Editing a nanobody against a bacterial DNA-binding protein

The target is a bacterial DNA-binding protein, or possibly one domain of it: MSEAMFTLCGQVANVYVQPGGVSKKTGEEYDPRDKVQILGHLPMPDGGKRLELITLSVEDARPFVAAQGKKIRVPVGCFASGRSVAYFIPRGAAPALVTGS

The starting binder is a nanobody of 119 residues: QVQLQESGGGLVQPGGSLRLSCAASGFTISDYYMSWVRQAPGEGREWVSSIYARRDTTYYADSVKGRFTIARDNVKNTLYLLMDSLKSDDTAVYYCARREYWLTPRDSWGQGTQVTVSS

In silico complex, binder last:
């Protein structure tokens, strides 16, 4: 289904609405957004793993609410943001439940 | 080519009502997160209201909640802001925006329509 090079895999830990406001960094207004928090394991260069909570905006929160508490895969894109990598769920992407391993 | 054209602004007395329209071309309005944003003289832009893509989930700034209604007509490809119980604080240029919700900003904006609330 997805042609994205990357998928994010983890448990849907929370779905919430970030209220609108004004950025303290830029002074620009921003709209409220639905957010999903995904808890997963980030592989480390030394071969270890780190538990990470990643927060992303979503176009439609309803499939993520339905998947709350469950392990999913979802297509993501990424881009450089300063010294970090930022991820995003592209338009039209939906979570797919991960059944056991 | 993406274009947004606002209309329906004007002079109204306090307590009055207006309906703003935003005609969209070059894209299907229901595919995008759409917002109204206003700017009063000498102030920064202030988010007013939004409606989610493909859904009728709506959000309002506290200052307009209960008085303003955002709506979308997919047949006419037009966004509306129905404003009731207008106050002098609502005086501003009102802009329609097509929002991108990922970090790379590619918002599209209309030219704005002036709303003036005065006795």
């Amino acid at each position: 289904m997805s042609e994205a090079m990357f998928t994010l895999c983890g448990q849907v830990a929370n779905v919430y609405v970030q209220p609108g406001g004004v950025s303290k960094k830029t002074g620009e207004e921003y709209d409220p957004r639905d957010k999903v928090q995904i808890l997963g394991h980030l592989p480390m260069p030394d071969g270890g793993k780190r538990l990470e909570l990643i927060t992303l905006s979503v176009e439609d929160a309803r499939p993520f609410v339905a998947a709350q508490g469950k392990k999913i895969r979802v297509p993501v894109g990424c881009f450089a943001s300063g010294r970090s990598v930022a991820y995003f769920i592209p338009r039209g992407a939906a979570p797919a439940l991960v059944t056991g391993s | 080519q993406v274009q947004l054209q606002e209309s329906g602004g004007g002079l109204v007395q306090p307590g009055g009502s207006l309906r703003l329209s935003c005609a969209a071309s070059g894209f299907t309005i229901s595919d995008y997160y759409m917002s109204w944003v206003r700017q009063a003289p000498g102030e920064g832009r202030e988010w007013v209201s939004s409606i989610y893509a493909r859904r009728d989930t709506t959000y309002y700034a506290d200052s307009v909640k209960g008085r303003f209604t955002i709506a979308r007509d997919n047949v006419k490809n037009t966004l509306y802001l129905l404003m009731d119980s207008l106050k002098s604080d609502d005086t501003a240029v009102y802009y329609c925006a097509r929002r991108e919700y990922w970090l790379t900003p590619r918002d599209s904006w209309g030219q704005g329509t002036q709303v003036t609330v005065s006795s």

The site is a largely acidic surface of strands and loops. One stretch of the target presents Glu29, Asp31, Pro32, Arg33 and Asp34, a second runs from Ser57 to Arg62, and a third from Phe88 to Arg91. The nanobody meets it with all three CDRs and with framework residues Val37 and Trp47. Numbering is sequential along each chain and follows no antibody scheme. Nothing here has been measured; structures and outcomes alike are computed predictions.

1. Y52S shortens a CDR2 tyrosine that lies against target Asp34 and Glu59 and hydrogen-bonds to the Asp34 backbone. This variant is predicted to bind less tightly than the starting design, which remains the running best. The model cannot place it reliably, probably because serine is too short to replace the ring's contacts.

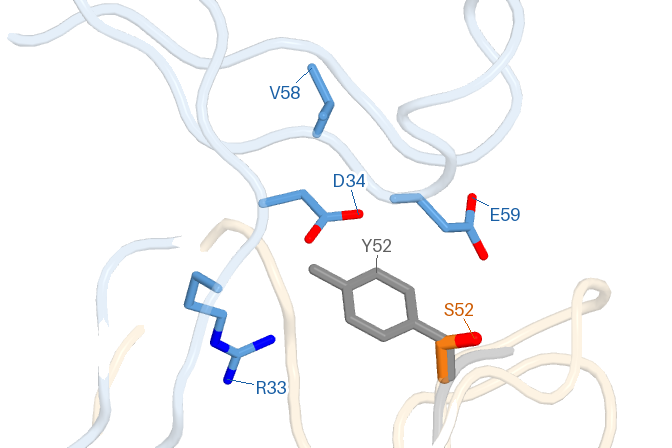
Y52S laid onto the earlier design's pose, with the old side chain gray, the new one orange, and target Arg33, Asp34, Val58 and Glu59 blue. Each close-up shows one of several predicted models, with close polar atoms joined by dashes; the text follows the consensus of the predictions, so the two can differ.

2. W102I replaces the CDR3 tryptophan that rests on target Phe88 and Arg91. According to the model, the edit probably lowers affinity, and it is dropped. No dependable pose emerges, but phenyl and guanidinium groups both pack well against a flat ring, which isoleucine lacks.

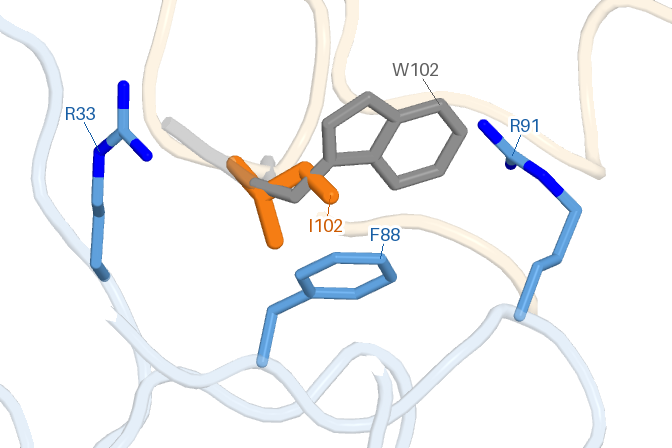
W102I beside target Arg33, Phe88 and Arg91.

3. Y52K puts a lysine in place of the tyrosine lying on target Asp34 and Glu59. It leaves the nanobody a stronger predicted binder and becomes the running best. Lys52 forms a salt bridge with target Asp34, and binder Arg54 gains one with target Glu59, though it also nears the like-charged Arg91. Binder Tyr59 loses its hydrogen bond to Asp34, and binder Glu100 its salt bridge to Arg91. Given the serine result, the benefit likely comes from lysine's reach and charge more than from removing the ring.

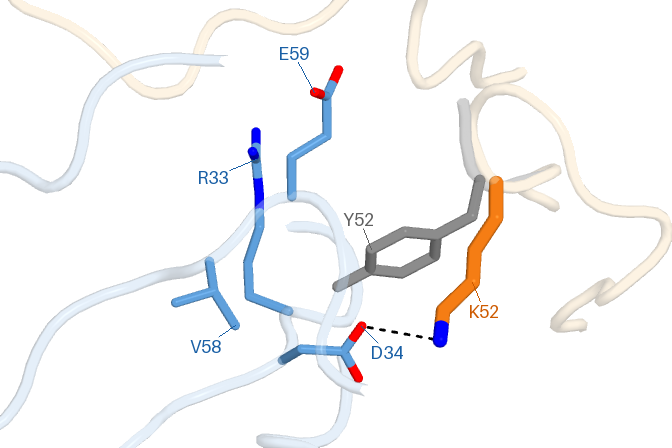
Y52K beside target Arg33, Asp34, Val58 and Glu59.

4. K52H, E100W, Y101H and L103I come together. Binder Lys52 pairs with target Asp34, Glu100 grazes target Arg33, Tyr101 covers target Arg33 and Ser57 through Glu59, and Leu103 touches target Phe79. The predicted outcome is a large loss of affinity, so none is kept. There is no trustworthy pose to inspect. Losing the lysine's charge and shrinking the ring at 101 are plausible causes, but the edits cannot be separated.

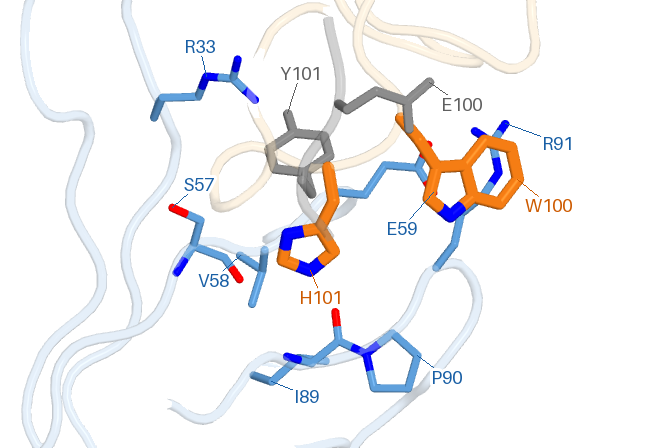
Y101H and E100W laid onto the earlier design's pose, with target Arg33, Ser57 through Glu59, and Ile89 through Arg91.

5. S35N, R55Y, R99Q and L103I span all three CDRs. Binder Ser35 hydrogen-bonds to target Asp31, Arg55 pairs with target Asp60, Arg99 bridges target Glu29 and Asp31, and Leu103 meets target Phe79. With these edits applied, binding is expected to weaken sharply, and the running best stands. The variant finds no convincing position. Removing two arginines that face an acidic surface may be much of the reason.

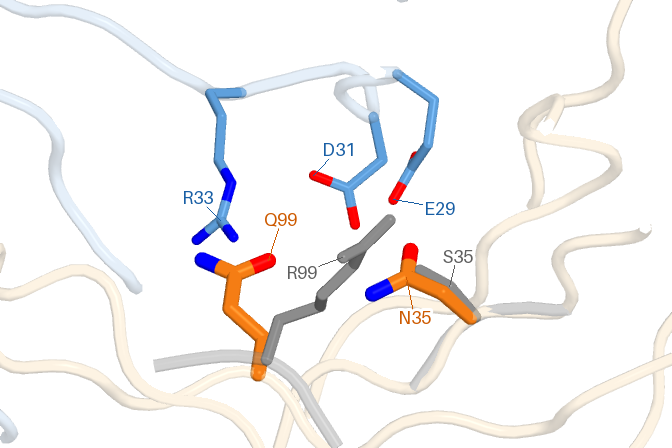
R99Q and S35N laid onto the earlier design's pose, with target Glu29, Asp31 and Arg33.

6. R54V, R55G, W102Y and L103P alter CDR2 and CDR3. Binder Arg54 and Arg55 pair with target Glu59 and Asp60 but sit near target Arg91 and Arg62, while binder Trp102 and Leu103 touch target Phe88 and Phe79. This variant is predicted to bind more tightly than the running best, and all four edits carry forward. Val54 now lies against target Asp60 and Arg62, and Gly55 makes no lasting contact. Tyr102 keeps a ring on Phe88, and Pro103 touches both phenylalanines. Relief of charge repulsion may outweigh the lost salt bridges, and proline may stiffen CDR3, but no single edit can take the credit.

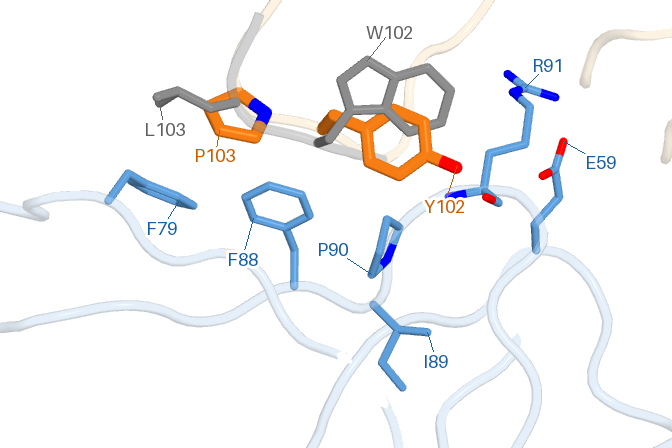
W102Y and L103P with target Glu59, Phe79, and Phe88 through Arg91.

7. P105E changes a CDR3 proline that has no stable contact with the target. In the model, this probably boosts affinity, giving a new running best. Glu105 makes no stable contact either. Elsewhere, binder Trp47 gains a hydrogen bond to target Asp31, and binder Tyr101 gains bonds to the backbone of target Ser57 and Ile89. The binder's own Asp31 loses its backbone bond to target Arg91, and Pro103 leaves target Phe88. The effect looks indirect, perhaps because the loop settles differently without this proline.

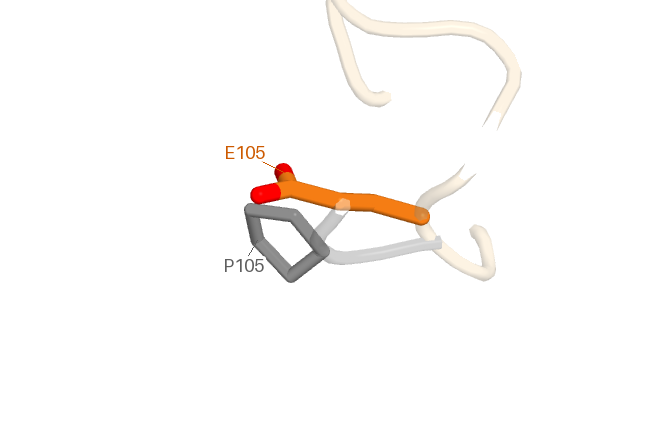
P105E, with no target residue close enough to be drawn.

8. Y33H, S35T, K52D and Y59F all face the target's Asp31 to Asp34 stretch. Binder Tyr33 lies over Asp31 and Arg33 and bonds to the Pro32 backbone, Ser35 bonds to Asp31, Lys52 pairs with Asp34, and Tyr59 covers target Val17 and Pro32. The set leaves a much weaker predicted binder and is discarded. His33 and Thr35 both hydrogen-bond to target Asp31, but binder Trp47 no longer does, and Phe59 touches only Pro32. Asp52 now faces Asp34 with the same charge, a likely penalty on top of the lost Tyr33 contacts.

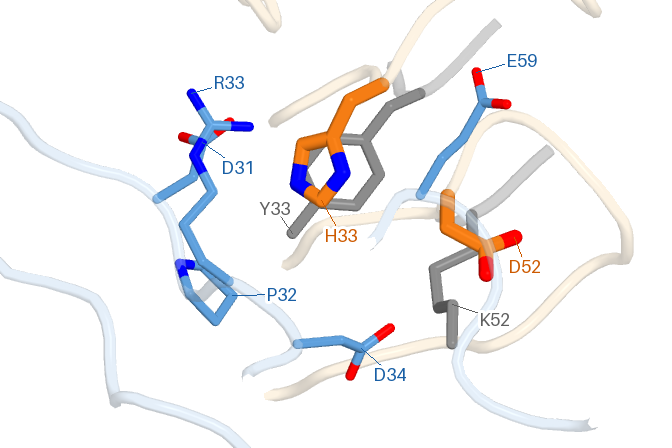
Y33H and K52D with target Asp31 through Asp34 and Glu59.

9. D31E, V54L, Y59N and T104N mostly affect the fringe of the interface. Binder Asp31 and Val54 only brush the target and Thr104 has no steady contact, whereas Tyr59 sits on target Val17 and Pro32. The prediction is a large loss of affinity, and the edits are dropped. Without a reliable pose the cause is uncertain, although a small polar asparagine would cover that hydrophobic patch poorly.

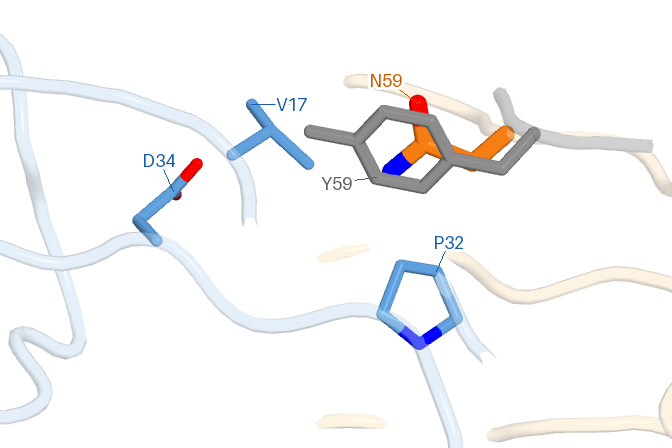
Y59N beside target Val17, Pro32 and Asp34.

10. S35Y puts a large ring where the binder's serine hydrogen-bonds to target Asp31. With this edit, binding is expected to weaken greatly, so serine stays. The model settles on no clear arrangement, and the likeliest explanation is that tyrosine has no room here.

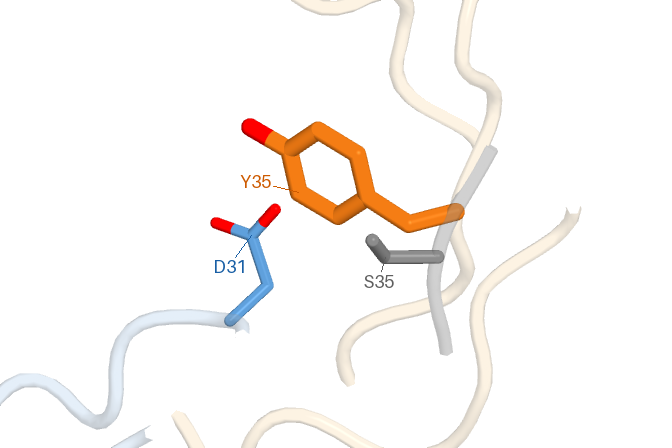
S35Y beside target Asp31.

11. Y101D replaces the CDR3 tyrosine that lies across target Ser57, Val58, Glu59 and Arg91 and bonds to the backbone of Ser57 and Ile89. The variant is predicted to bind less tightly than the running best and is set aside. Asp101 touches target Arg33 and hydrogen-bonds to Ser57. Binder Glu100 regains its salt bridge to Arg91, while binder Tyr102 loses contact with that arginine. The new polar contacts apparently do not repay the ring's broad packing.

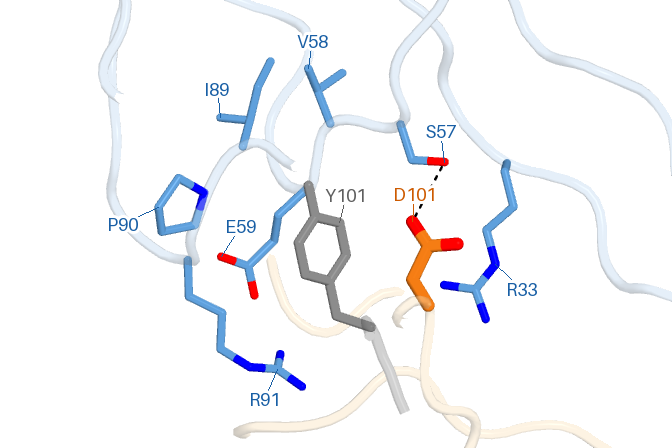
Y101D with target Arg33, Ser57 through Glu59, and Ile89 through Arg91.

12. S35P removes the binder hydroxyl that bonds to target Asp31. By the model's estimate, affinity probably falls steeply, and the edit is not kept. Pro35 hardly reaches Asp31, and binder Trp47 loses its bond to that residue too. Binder Tyr33 slips off target Arg33, and Tyr101 stops packing against target Ser57. Proline cannot donate a hydrogen bond and may distort the local backbone, which would explain why the disturbance spreads.

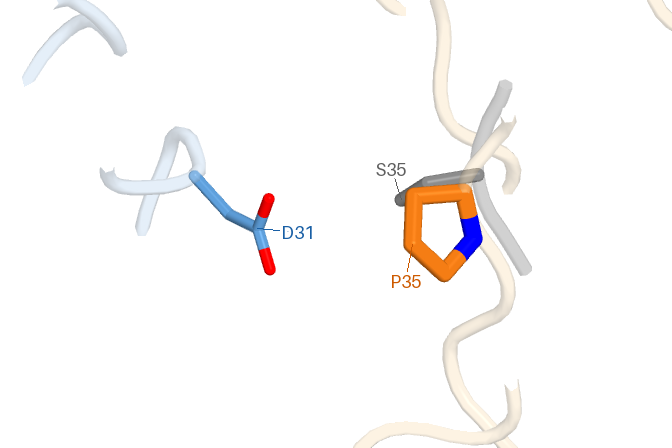
S35P beside target Asp31.

13. Y59F, now alone, takes the hydroxyl off the binder ring that covers target Val17 and Pro32. It leaves a predicted binder of about equal strength, and the running best keeps its tyrosine. Phe59 holds both contacts, suggesting that the ring does the work and that the loss in variant 8 owes more to the other edits.

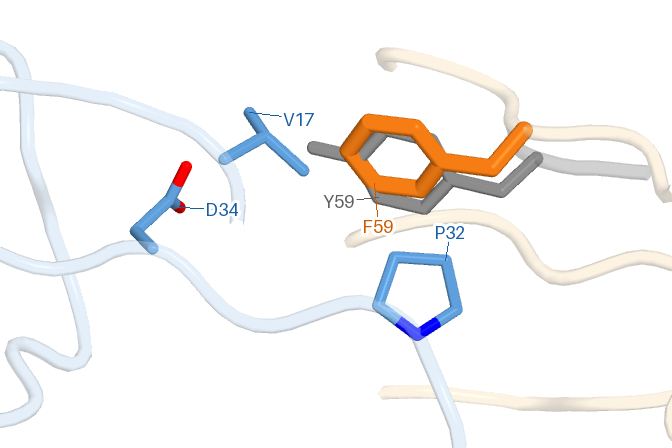
Y59F beside target Val17, Pro32 and Asp34.

14. R99Y replaces the CDR3 arginine that forms salt bridges with target Glu29 and Asp31. The computed outcome is a large loss of affinity, so arginine stays. No pose is firm enough to read, but a neutral ring cannot balance two carboxylates. This supports the idea that losing Arg99 contributes to the result of variant 5.

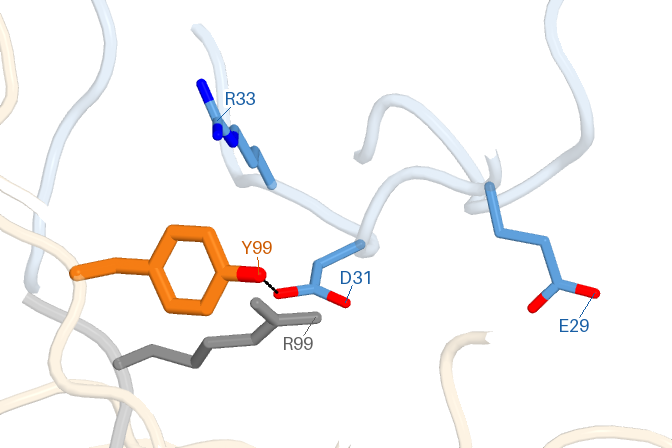
R99Y beside target Glu29, Asp31 and Arg33.

15. I29F, E100I, Y101W and E105K are made together. Binder Ile29 and Glu105 have no persistent contacts, Glu100 makes a backbone hydrogen bond with target Arg33, and Tyr101 bonds to target Ser57 and Ile89. Once they are applied, binding is expected to weaken markedly, and none carries forward. Trp101 preserves the tyrosine's packing and its Ile89 bond but loses the Ser57 bond. Ile100 lets go of Arg33, and binder Tyr33 moves from the target's Asp31 to Arg33 stretch over to target Glu59. Loosening that stretch may be the main cost, though it cannot be assigned to one edit.

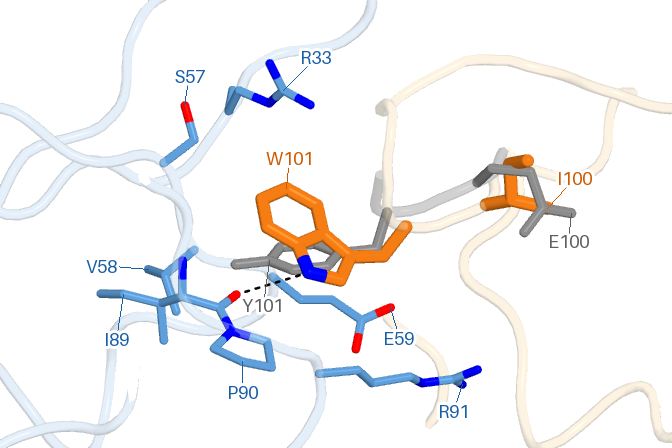
Y101W and E100I with target Arg33, Ser57 through Glu59, and Ile89 through Arg91.

16. Y32F edits a CDR1 tyrosine that touches target Arg91 in the starting design but has no steady partner in the running best. The variant is predicted to bind about as tightly and is not adopted. Phe32 has no steady partner either, so the hydroxyl seems to matter little.

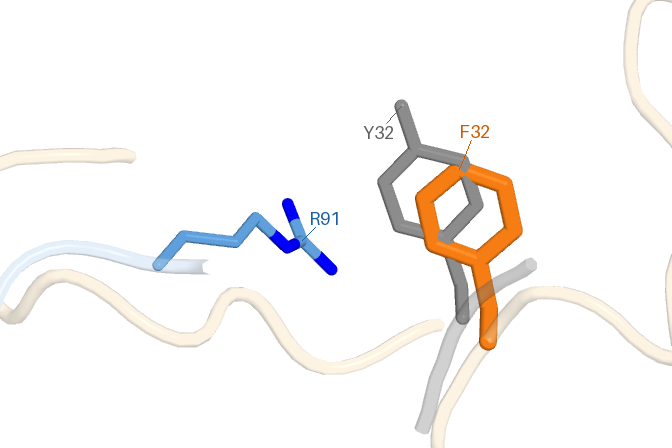
Y32F with target Arg91.

17. E100D shortens the CDR3 glutamate that makes a backbone hydrogen bond with target Arg33. The model indicates that this probably lowers affinity, so glutamate stays. Asp100 only skims Arg33. Binder Trp47 loses its bond to target Asp31, and Tyr101 loses its hold on target Ile89 and Arg91, although Pro103 returns to target Phe88. Since the charge is unchanged, side-chain length or backbone preference probably affects how CDR3 sits.

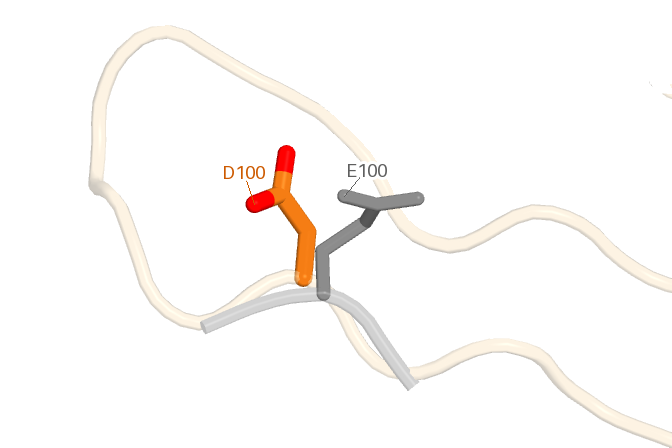
E100D, with no target residue close enough to be drawn.

The best design overall is variant 7, carrying Y52K, R54V, R55G, W102Y, L103P and P105E. It is predicted to bind far better than the starting design, with moderate confidence in the modelled interface. Its sequence is: QVQLQESGGGLVQPGGSLRLSCAASGFTISDYYMSWVRQAPGEGREWVSSIKAVGDTTYYADSVKGRFTIARDNVKNTLYLLMDSLKSDDTAVYYCARREYYPTERDSWGQGTQVTVSS

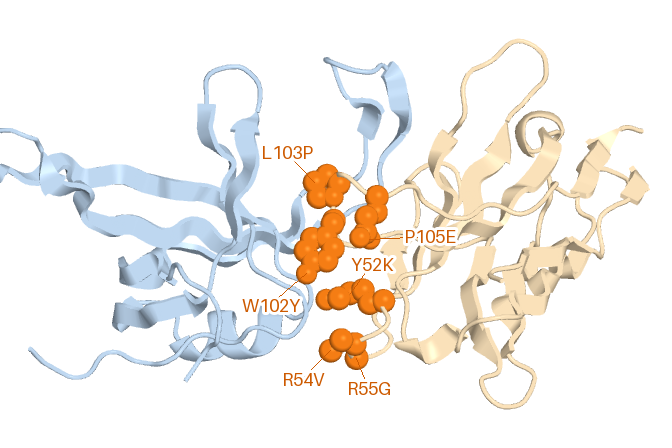
The whole final complex, with the target pale blue, the binder pale orange, and side chains that differ from the start as orange spheres.

Against this target, the predictions favor positive charge placed directly on the acids of the Glu29 to Asp34 stretch, with binder Arg99 spanning Glu29 and Asp31 and Lys52 reaching Asp34. Around target Asp31 they favor a small hydrogen-bond donor at binder position 35, flanked by Tyr33 and Trp47. Positive charge is not needed everywhere, since the binder arginines at 54 and 55, close to the target's own arginines, can be given up as part of a favorable set of edits.

Aromatic rings carry most of the remaining predicted interface. Binder Tyr101 links the target's Ser57 and Ile89 segments, a tyrosine or tryptophan at 102 covers target Phe88, and a tyrosine or phenylalanine at 59 covers target Val17 and Pro32. Glutamate is favored at binder positions 100 and 105, probably for its effect on loop shape. The predictions argue against a bulky ring or proline at 35, serine or probably an acid at 52, loss of the charge at 99, and trading the rings at 101 and 102 for smaller nonaromatic side chains.